# Designing a nanobody against an antibiotic biosynthesis monooxygenase

## The target and its site

The target is an antibiotic biosynthesis monooxygenase from Alphaproteobacteria, possibly a single domain of it. Its site combines helical surface and loops, mixing nonpolar and acidic side chains.

Target sequence: MIARLWRGRATTQAERYYRHATATVFPELAKLRGHRGAWLLRREVDGQTEFLALTLWDSVDAIKAFAGEDISVAIVEPEGQTALSAYDDFAVHYEVAFTTP

Starting nanobody: QVKLEESGGGSVQTGGSLRLTCAASGRTSGVNIMGWFRQAPGKEREFVSGINLSLDSTGYADSVKGRFTISRDNAKNTVDLQMNSLKPEDTAIYYCAAGRSFLGEDDPRYYEYWGQGTQVTVSS

Computed backbone of the complex, before any changes:
Amino acid sequence: MIARLWRGRATTQAERYYRHATATVFPELAKLRGHRGAWLLRREVDGQTEFLALTLWDSVDAIKAFAGEDISVAIVEPEGQTALSAYDDFAVHYEVAFTTP
Amino acid sequence: QVKLEESGGGSVQTGGSLRLTCAASGRTSGVNIMGWFRQAPGKEREFVSGINLSLDSTGYADSVKGRFTISRDNAKNTVDLQMNSLKPEDTAIYYCAAGRSFLGEDDPRYYEYWGQGTQVTVSS
């Protein structure tokens, strides 16, 4: 099982990004084969909202249906590009070494 | 890095049929959506039909539902648009498009790659 992590920051449009992610992106992700779960985490940093998208996948091949052949490259949809002031160009991946039920 | 070439355009009478083909080449492994858009003179480019390769689904504009069918041939790396029961209002330049996003197949903002277009003319 693989965790994928990606961060974005919003100055004035954090709610717009939140609505896009929760109403559109994450519901559609749940339809992808091998997708196992998602968390949208947030915190305040220097007067901005930082989001961390944490997604779980069965395999690298499963991630490719979302991220394309080079899974490290982040593809940010137009609504996200509009709402976020900055975001990671690359996602980071971790093997899930341990989890609890 | 993705090239799209349309073919199959031409002239036909009302009620006729045409089949458009879009051949994709280059780095196509990162393409998650493909679609057809059209533009009549003096009008905005509009969505016709799309295929979502990630979700394995198809979509159609209301004006073409029941008349047009989009399909994919993975072996040939092509996407076809079968256009039946053609009407004069279907007259336009038809563009093939491809995008890397896994959603938004009905929105031209989600498409990074576009073909040159092929003319479809439907006479009365």
């Amino acid at each position: 099982m693989i965790a994928r992590l990606w961060r974005g920051r919003a100055t004035t449009q954090a709610e717009r990004y939140y609505r896009h992610a929760t109403a559109t992106v994450f519901p559609e992700l749940a339809k992808l084969r091998g997708h196992r779960g998602a968390w949208l985490l947030r915190r305040e940093v220097d007067g901005q909202t930082e989001f961390l998208a944490l997604t779980l996948w069965d395999s690298v091949d499963a991630i490719k249906a979302f991220a394309g052949e080079d899974i490290s490259v982040a593809i940010v949809e137009p609504e996200g590009q509009t709402a976020l002031s900055a975001y990671d160009d690359f996602a980071v991946h971790y093997e899930v070494a341990f989890t609890t039920p | 890095q993705v090239k799209l070439e349309e073919s199959g355009g031409g002239s036909v009478q009302t009620g006729g049929s045409l089949r458009l083909t879009c051949a994709a080449s280059g780095r196509t492994s990162g393409v998650n959506i493909m679609g057809w858009f059209r533009q009549a003179p003096g009008k905005e480019r509009e969505f016709v039909s799309g295929i979502n390769l990630s979700l394995d689904s198809t979509g159609y504009a209301d004006s073409v539902k029941g008349r047009f069918t989009i399909s994919r041939d993975n072996a040939k790396n092509t996407v076809d648009l079968q256009m039946n029961s053609l009407k004069p209002e279907d007259t336009a330049i038809y563009y093939c498009a491809a995008g890397r996003s896994f959603l938004g197949e009905d929105d031209p903002r989600y498409y990074e790659y576009w073909g040159q277009g092929t003319q479809v003319t439907v006479s009365s």

Numbering runs sequentially along each chain, with no antibody scheme. All structures and binding changes are computed, not measured, and reflect how a prediction model rates each variant's interface. Each round makes replacements in the nanobody's parent sequence, the best design so far, and is judged against it.

## The binding loops

Q: In round 1, what comes of changing serine 101 to lysine and tyrosine 110 to leucine, both in CDR3?

A: The pair is predicted to weaken binding. The model cannot place either the starting nanobody or this variant reliably, so contacts offer no explanation.

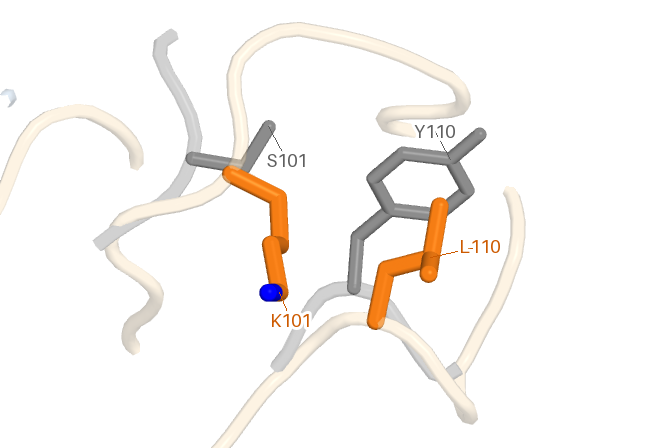
Serine 101 to lysine and tyrosine 110 to leucine, with old side chains gray, new ones orange and no target residue (blue in these close-ups) near enough to draw. Each close-up shows one of several predicted models, with close polar atoms joined by dashes; a bond that most other predictions lack is treated as absent in the text.

Q: How does round 2 fare with leucine 53 to tryptophan in CDR2 and glutamate 105 to tyrosine in CDR3?

A: Predicted binding weakens. The placement stays uncertain, with no dependable partner for either new ring.

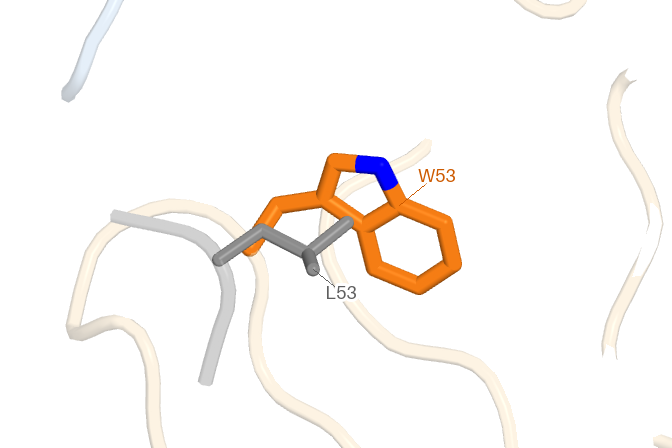
Leucine 53 to tryptophan, with no target residue in range.

Q: What about round 3, asparagine 32 to histidine in CDR1 with serine 54 to isoleucine in CDR2?

A: These are expected to weaken binding. Two small polar side chains grow larger, but no reliable structure shows why that hurts.

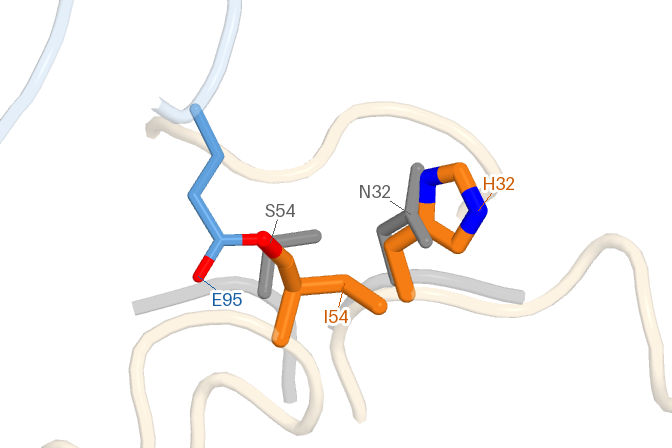
Asparagine 32 to histidine and serine 54 to isoleucine, with target Glu95.

Q: What does CDR3's tyrosine 110 to aspartate do alone in round 4?

A: It is predicted to weaken binding. Trading a ring for a negative charge might suit an acidic site poorly, but the docking is too uncertain to tell.

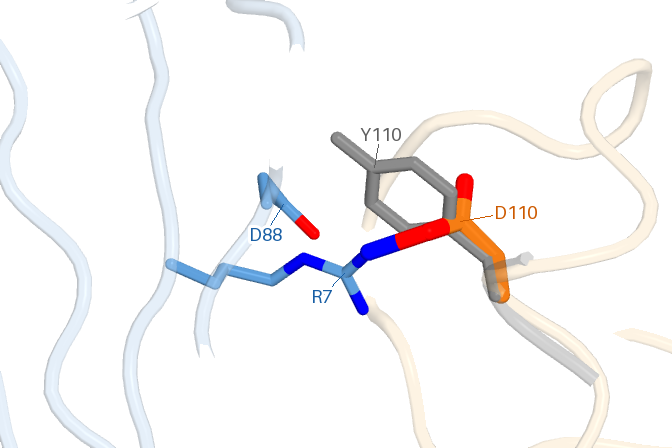
Tyrosine 110 to aspartate, with target Arg7 and Asp88.

Q: Round 5 changes arginine 100 to lysine and phenylalanine 102 to leucine in CDR3. What follows?

A: Weaker binding is predicted. The charge at 100 and the nonpolar character at 102 survive, yet neither design docks convincingly, leaving the loss unexplained.

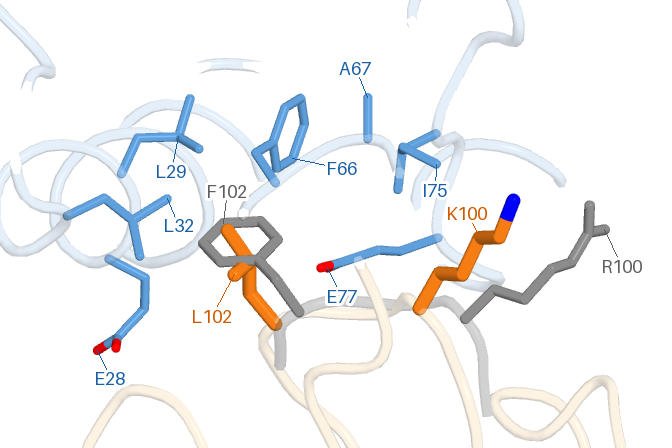
Arginine 100 to lysine and phenylalanine 102 to leucine, with target residues including Leu29, Phe66 and Ile75.

Q: What happens in round 6, with arginine 109 to tryptophan and tyrosine 110 to threonine in CDR3?

A: Modelled binding weakens, again without trustworthy contacts. The starting nanobody remains the parent sequence.

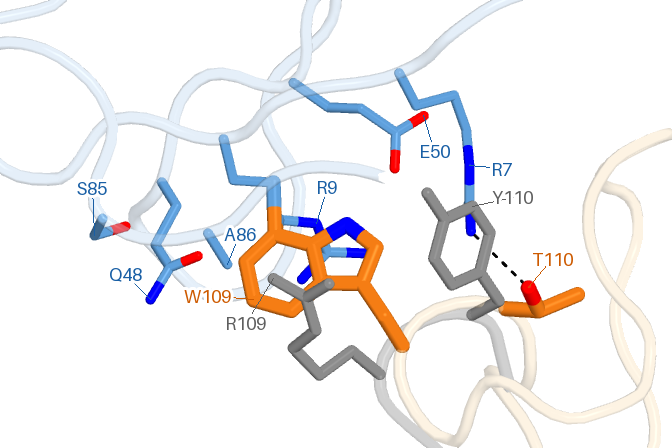
Arginine 109 to tryptophan and tyrosine 110 to threonine, with target residues including Arg7, Arg9 and Glu50.

## The CDR1 side

Q: What does asparagine 32 to leucine, in CDR1, do in round 7?

A: It is predicted to strengthen binding greatly and is carried forward. The nanobody now takes a definite position, with its Leu32 against target Gly68. Glycine leaves the backbone exposed, and leucine can probably lie against it without the cost of burying asparagine's polar amide.

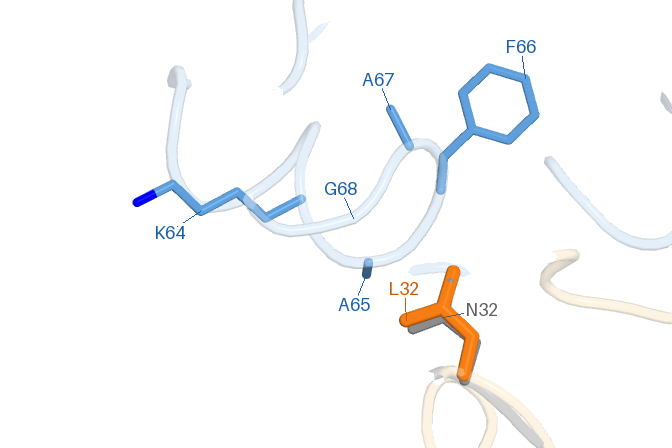
Asparagine 32 to leucine, with target residues Lys64 through Gly68.

Q: How do glycine 30 to isoleucine in CDR1 and proline 108 to glutamate in CDR3 fare in round 8?

A: Together they strengthen predicted binding, and both join the parent sequence. Binder Gly30 only grazes target Gly68 and Glu69, while Ile30 makes no consistent contact, nor does either residue at 108. The contacts do not explain the gain, and neither replacement can take sole credit.

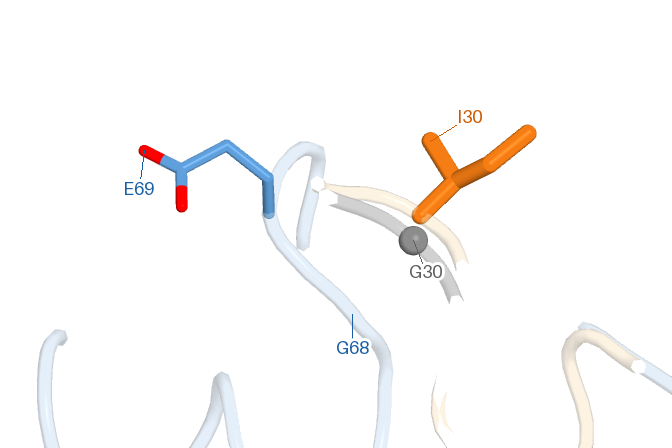
Glycine 30 to isoleucine, with target Gly68 and Glu69.

## CDR2, CDR3 and their neighbors

Q: Round 9 combines serine 54 to alanine in CDR2 with glutamate 105 to glycine in CDR3. What is the result?

A: Binding is predicted to weaken sharply. Binder Ser54 rests on target Ala65 and hydrogen-bonds to its backbone. Alanine lacks the hydroxyl and merely brushes target Leu32 and Ala65, while position 105 has no stable contact either way. Binder Leu32 also shifts from target Gly68 to Phe66, and binder Arg109 nears the like-charged target Arg16. The lost hydrogen bond is a plausible cause.

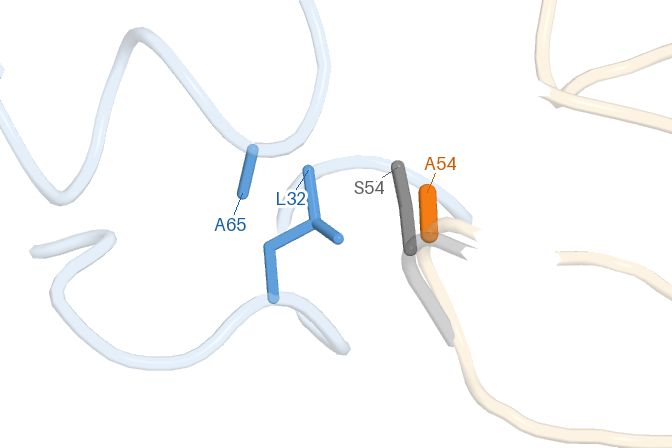
Serine 54 to alanine, with target Leu32 and Ala65.

Q: And round 10, with aspartate 107 to glutamate in CDR3?

A: The model predicts weaker binding. Neither residue holds a contact with the target, so the extra methylene may act indirectly, through loop shape.

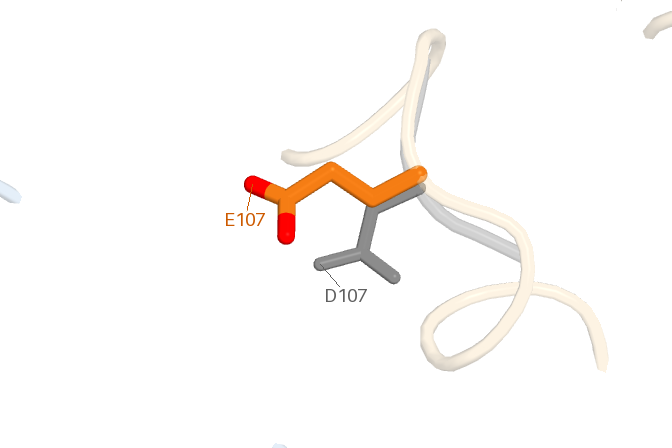
Aspartate 107 to glutamate, with no target residue nearby.

Q: Where does round 11 lead, with valine 31 to isoleucine in CDR1 and tyrosine 110 to proline in CDR3?

A: Predicted binding weakens greatly. Position 31 has no lasting target contact before or after. Binder Tyr110 lies against target Glu77 and Pro78, whereas proline reaches only Pro78. The binder gains a hydrogen bond from Ser101 to target Glu77, but loses Arg100's packing against target Ile75 and Arg109's salt bridge with target Glu79. Those losses may outweigh the gains.

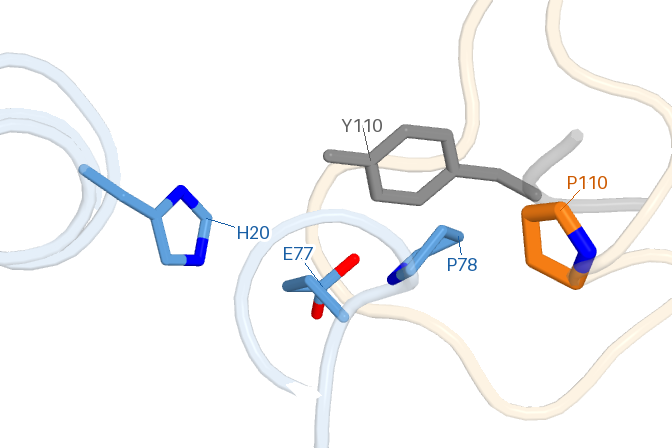
Tyrosine 110 to proline, with target His20, Glu77 and Pro78.

Q: In round 12, what follows leucine 32 to tyrosine in CDR1 and arginine 109 to tyrosine in CDR3?

A: A steep weakening of binding is predicted, and the docking becomes unreliable. In the parent sequence, Leu32 meets target Gly68, and Arg109 touches target Pro78 and pairs with Glu79. Tyrosine may be too bulky at 32, and it cannot form a salt bridge at 109.

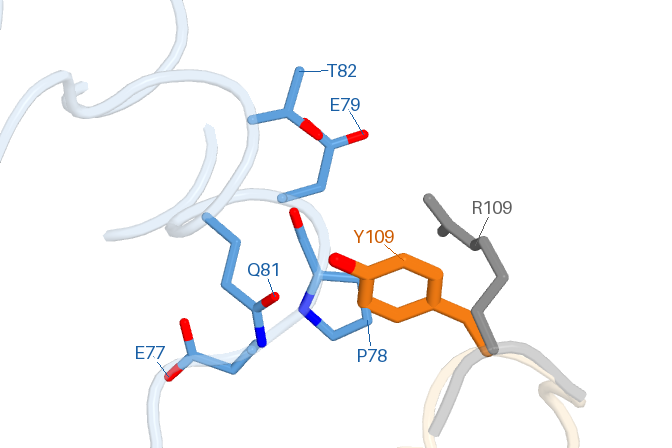
Arginine 109 to tyrosine, overlaid on the parent sequence's pose, with target residues including Glu77, Pro78 and Glu79.

Q: What comes of round 13's serine 54 to glutamate in CDR2 and leucine 103 to asparagine in CDR3?

A: They are expected to weaken binding severely, and the variant has no dependable placement. Glutamate cannot donate serine's hydrogen bond to the backbone of target Ala65. Asparagine puts a polar group where leucine lies against target Val25 and Glu28. Either could be responsible.

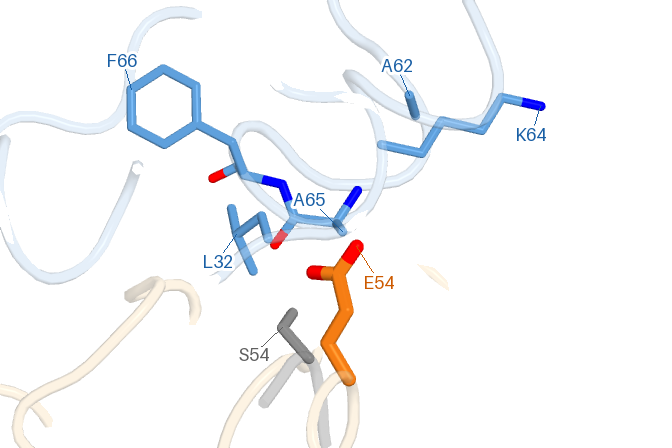
Serine 54 to glutamate, overlaid on the parent sequence's pose, with target residues including Lys64, Ala65 and Phe66.

Q: How does round 14 go, with valine 31 to arginine in CDR1 and serine 101 to alanine in CDR3?

A: Computed binding is far weaker, and the nanobody's position becomes uncertain. Its Val31 has no regular target contact and its Ser101 only skims target Ile75 and Glu77, so contacts explain little. Both variants at 31 fare badly, hinting that valine supports the loop, though neither tests it alone.

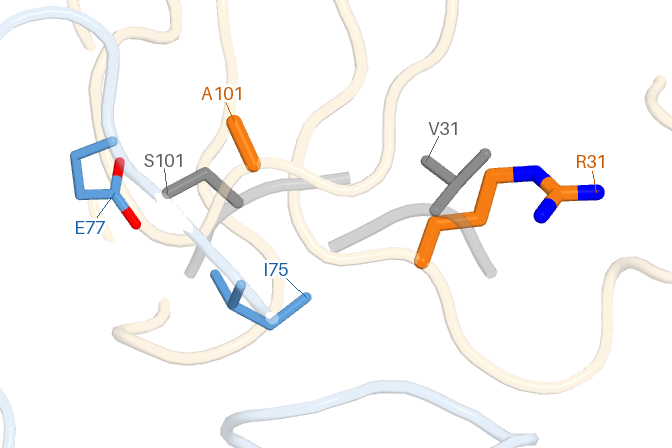
Valine 31 to arginine and serine 101 to alanine, with target Ile75 and Glu77.

Q: Round 15 pairs serine 54 to alanine in CDR2 with arginine 109 to aspartate in CDR3. What happens?

A: The pair is predicted to weaken binding greatly, leaving no credible docking. Alanine removes the hydroxyl that bonds to target Ala65, and aspartate would likely repel target Glu79, arginine's former partner.

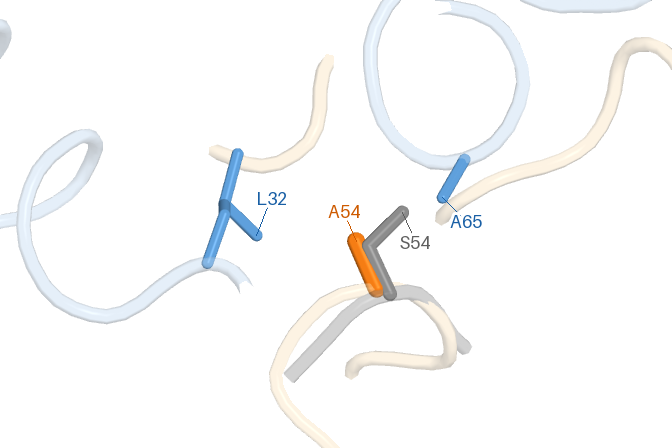
Serine 54 to alanine, with target Leu32 and Ala65.

Q: What do glutamate 105 to glycine and tyrosine 110 to proline, both in CDR3, do in round 16?

A: They are predicted to strengthen binding, and both are kept. Position 105 still has no consistent contact, and proline retains tyrosine's contact with target Pro78 but not Glu77. Elsewhere, binder Leu32 gains target Ala67 and Ile75, and binder Ser54 moves its hydrogen bond from the backbone of target Ala65 to that of Lys64. Binder Ser29 and Leu55 lose touch with target Glu69 and Lys31, respectively.

A reshaped CDR3 may reseat the nanobody. Each replacement also appears in a much weaker variant, in round 9 or 11, so either their partners there do the harm or these two help only together.

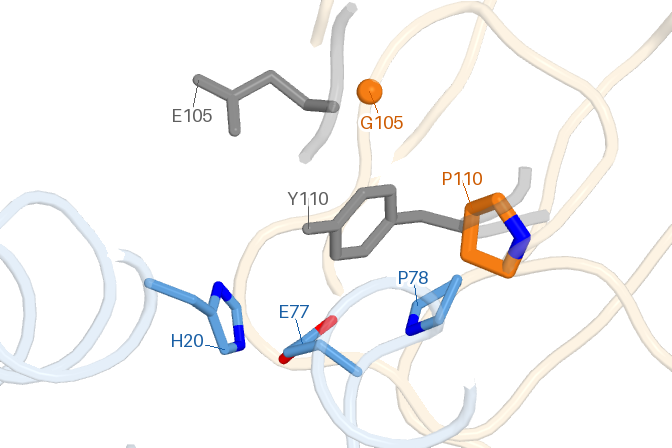
Glutamate 105 to glycine and tyrosine 110 to proline, with target His20, Glu77 and Pro78.

## The whole interface

The best design comes from round 16 and carries Ile30, Leu32, Gly105, Glu108 and Pro110. It is predicted to bind far more strongly than the starting nanobody, with a confidently modelled interface.

Final nanobody: QVKLEESGGGSVQTGGSLRLTCAASGRTSIVLIMGWFRQAPGKEREFVSGINLSLDSTGYADSVKGRFTISRDNAKNTVDLQMNSLKPEDTAIYYCAAGRSFLGGDDERPYEYWGQGTQVTVSS

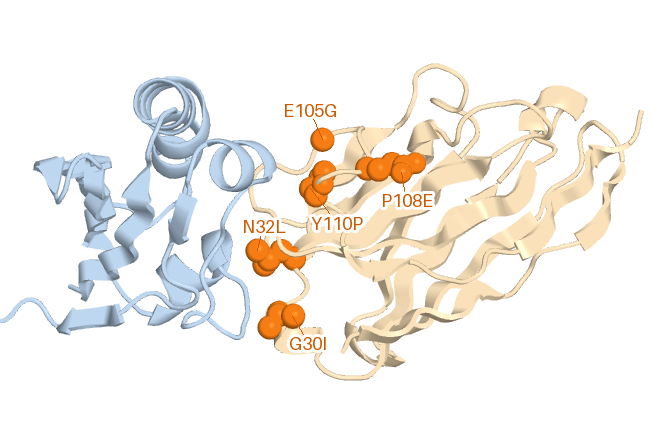
The final complex, with the target pale blue, the nanobody pale orange and the replaced side chains as orange spheres.

The predictions favor a medium-sized aliphatic side chain at binder position 32, against target Ala67 and Ile75. Leucine there is the only replacement shown to help by itself. They also favor a small hydrogen-bond donor at binder 54, beside target Lys64 and Ala65, although serine is never replaced alone.

CDR3 supplies most of the modelled interface. Its Arg100 hydrogen-bonds to the target backbone at Ala67, Asp70, Val73 and Ala74. Its nonpolar Phe102 lies against target Glu28, Leu29, Leu32 and Phe66, and its Leu103 covers target Thr24, Val25 and Glu28. Target Glu77 takes hydrogen bonds from binder Ser101 and the backbone of 102 and 103. At the edges, binder Arg27 forms a salt bridge with target Asp70, and binder Arg109 and Pro110 rest on target Pro78.

The predictions, mostly from paired replacements, argue against aromatic rings at binder 32, a polar residue at 103, larger residues at 31, and giving up Ser54 or Arg109. Even loop positions that make no contact, such as 107, can change predicted binding.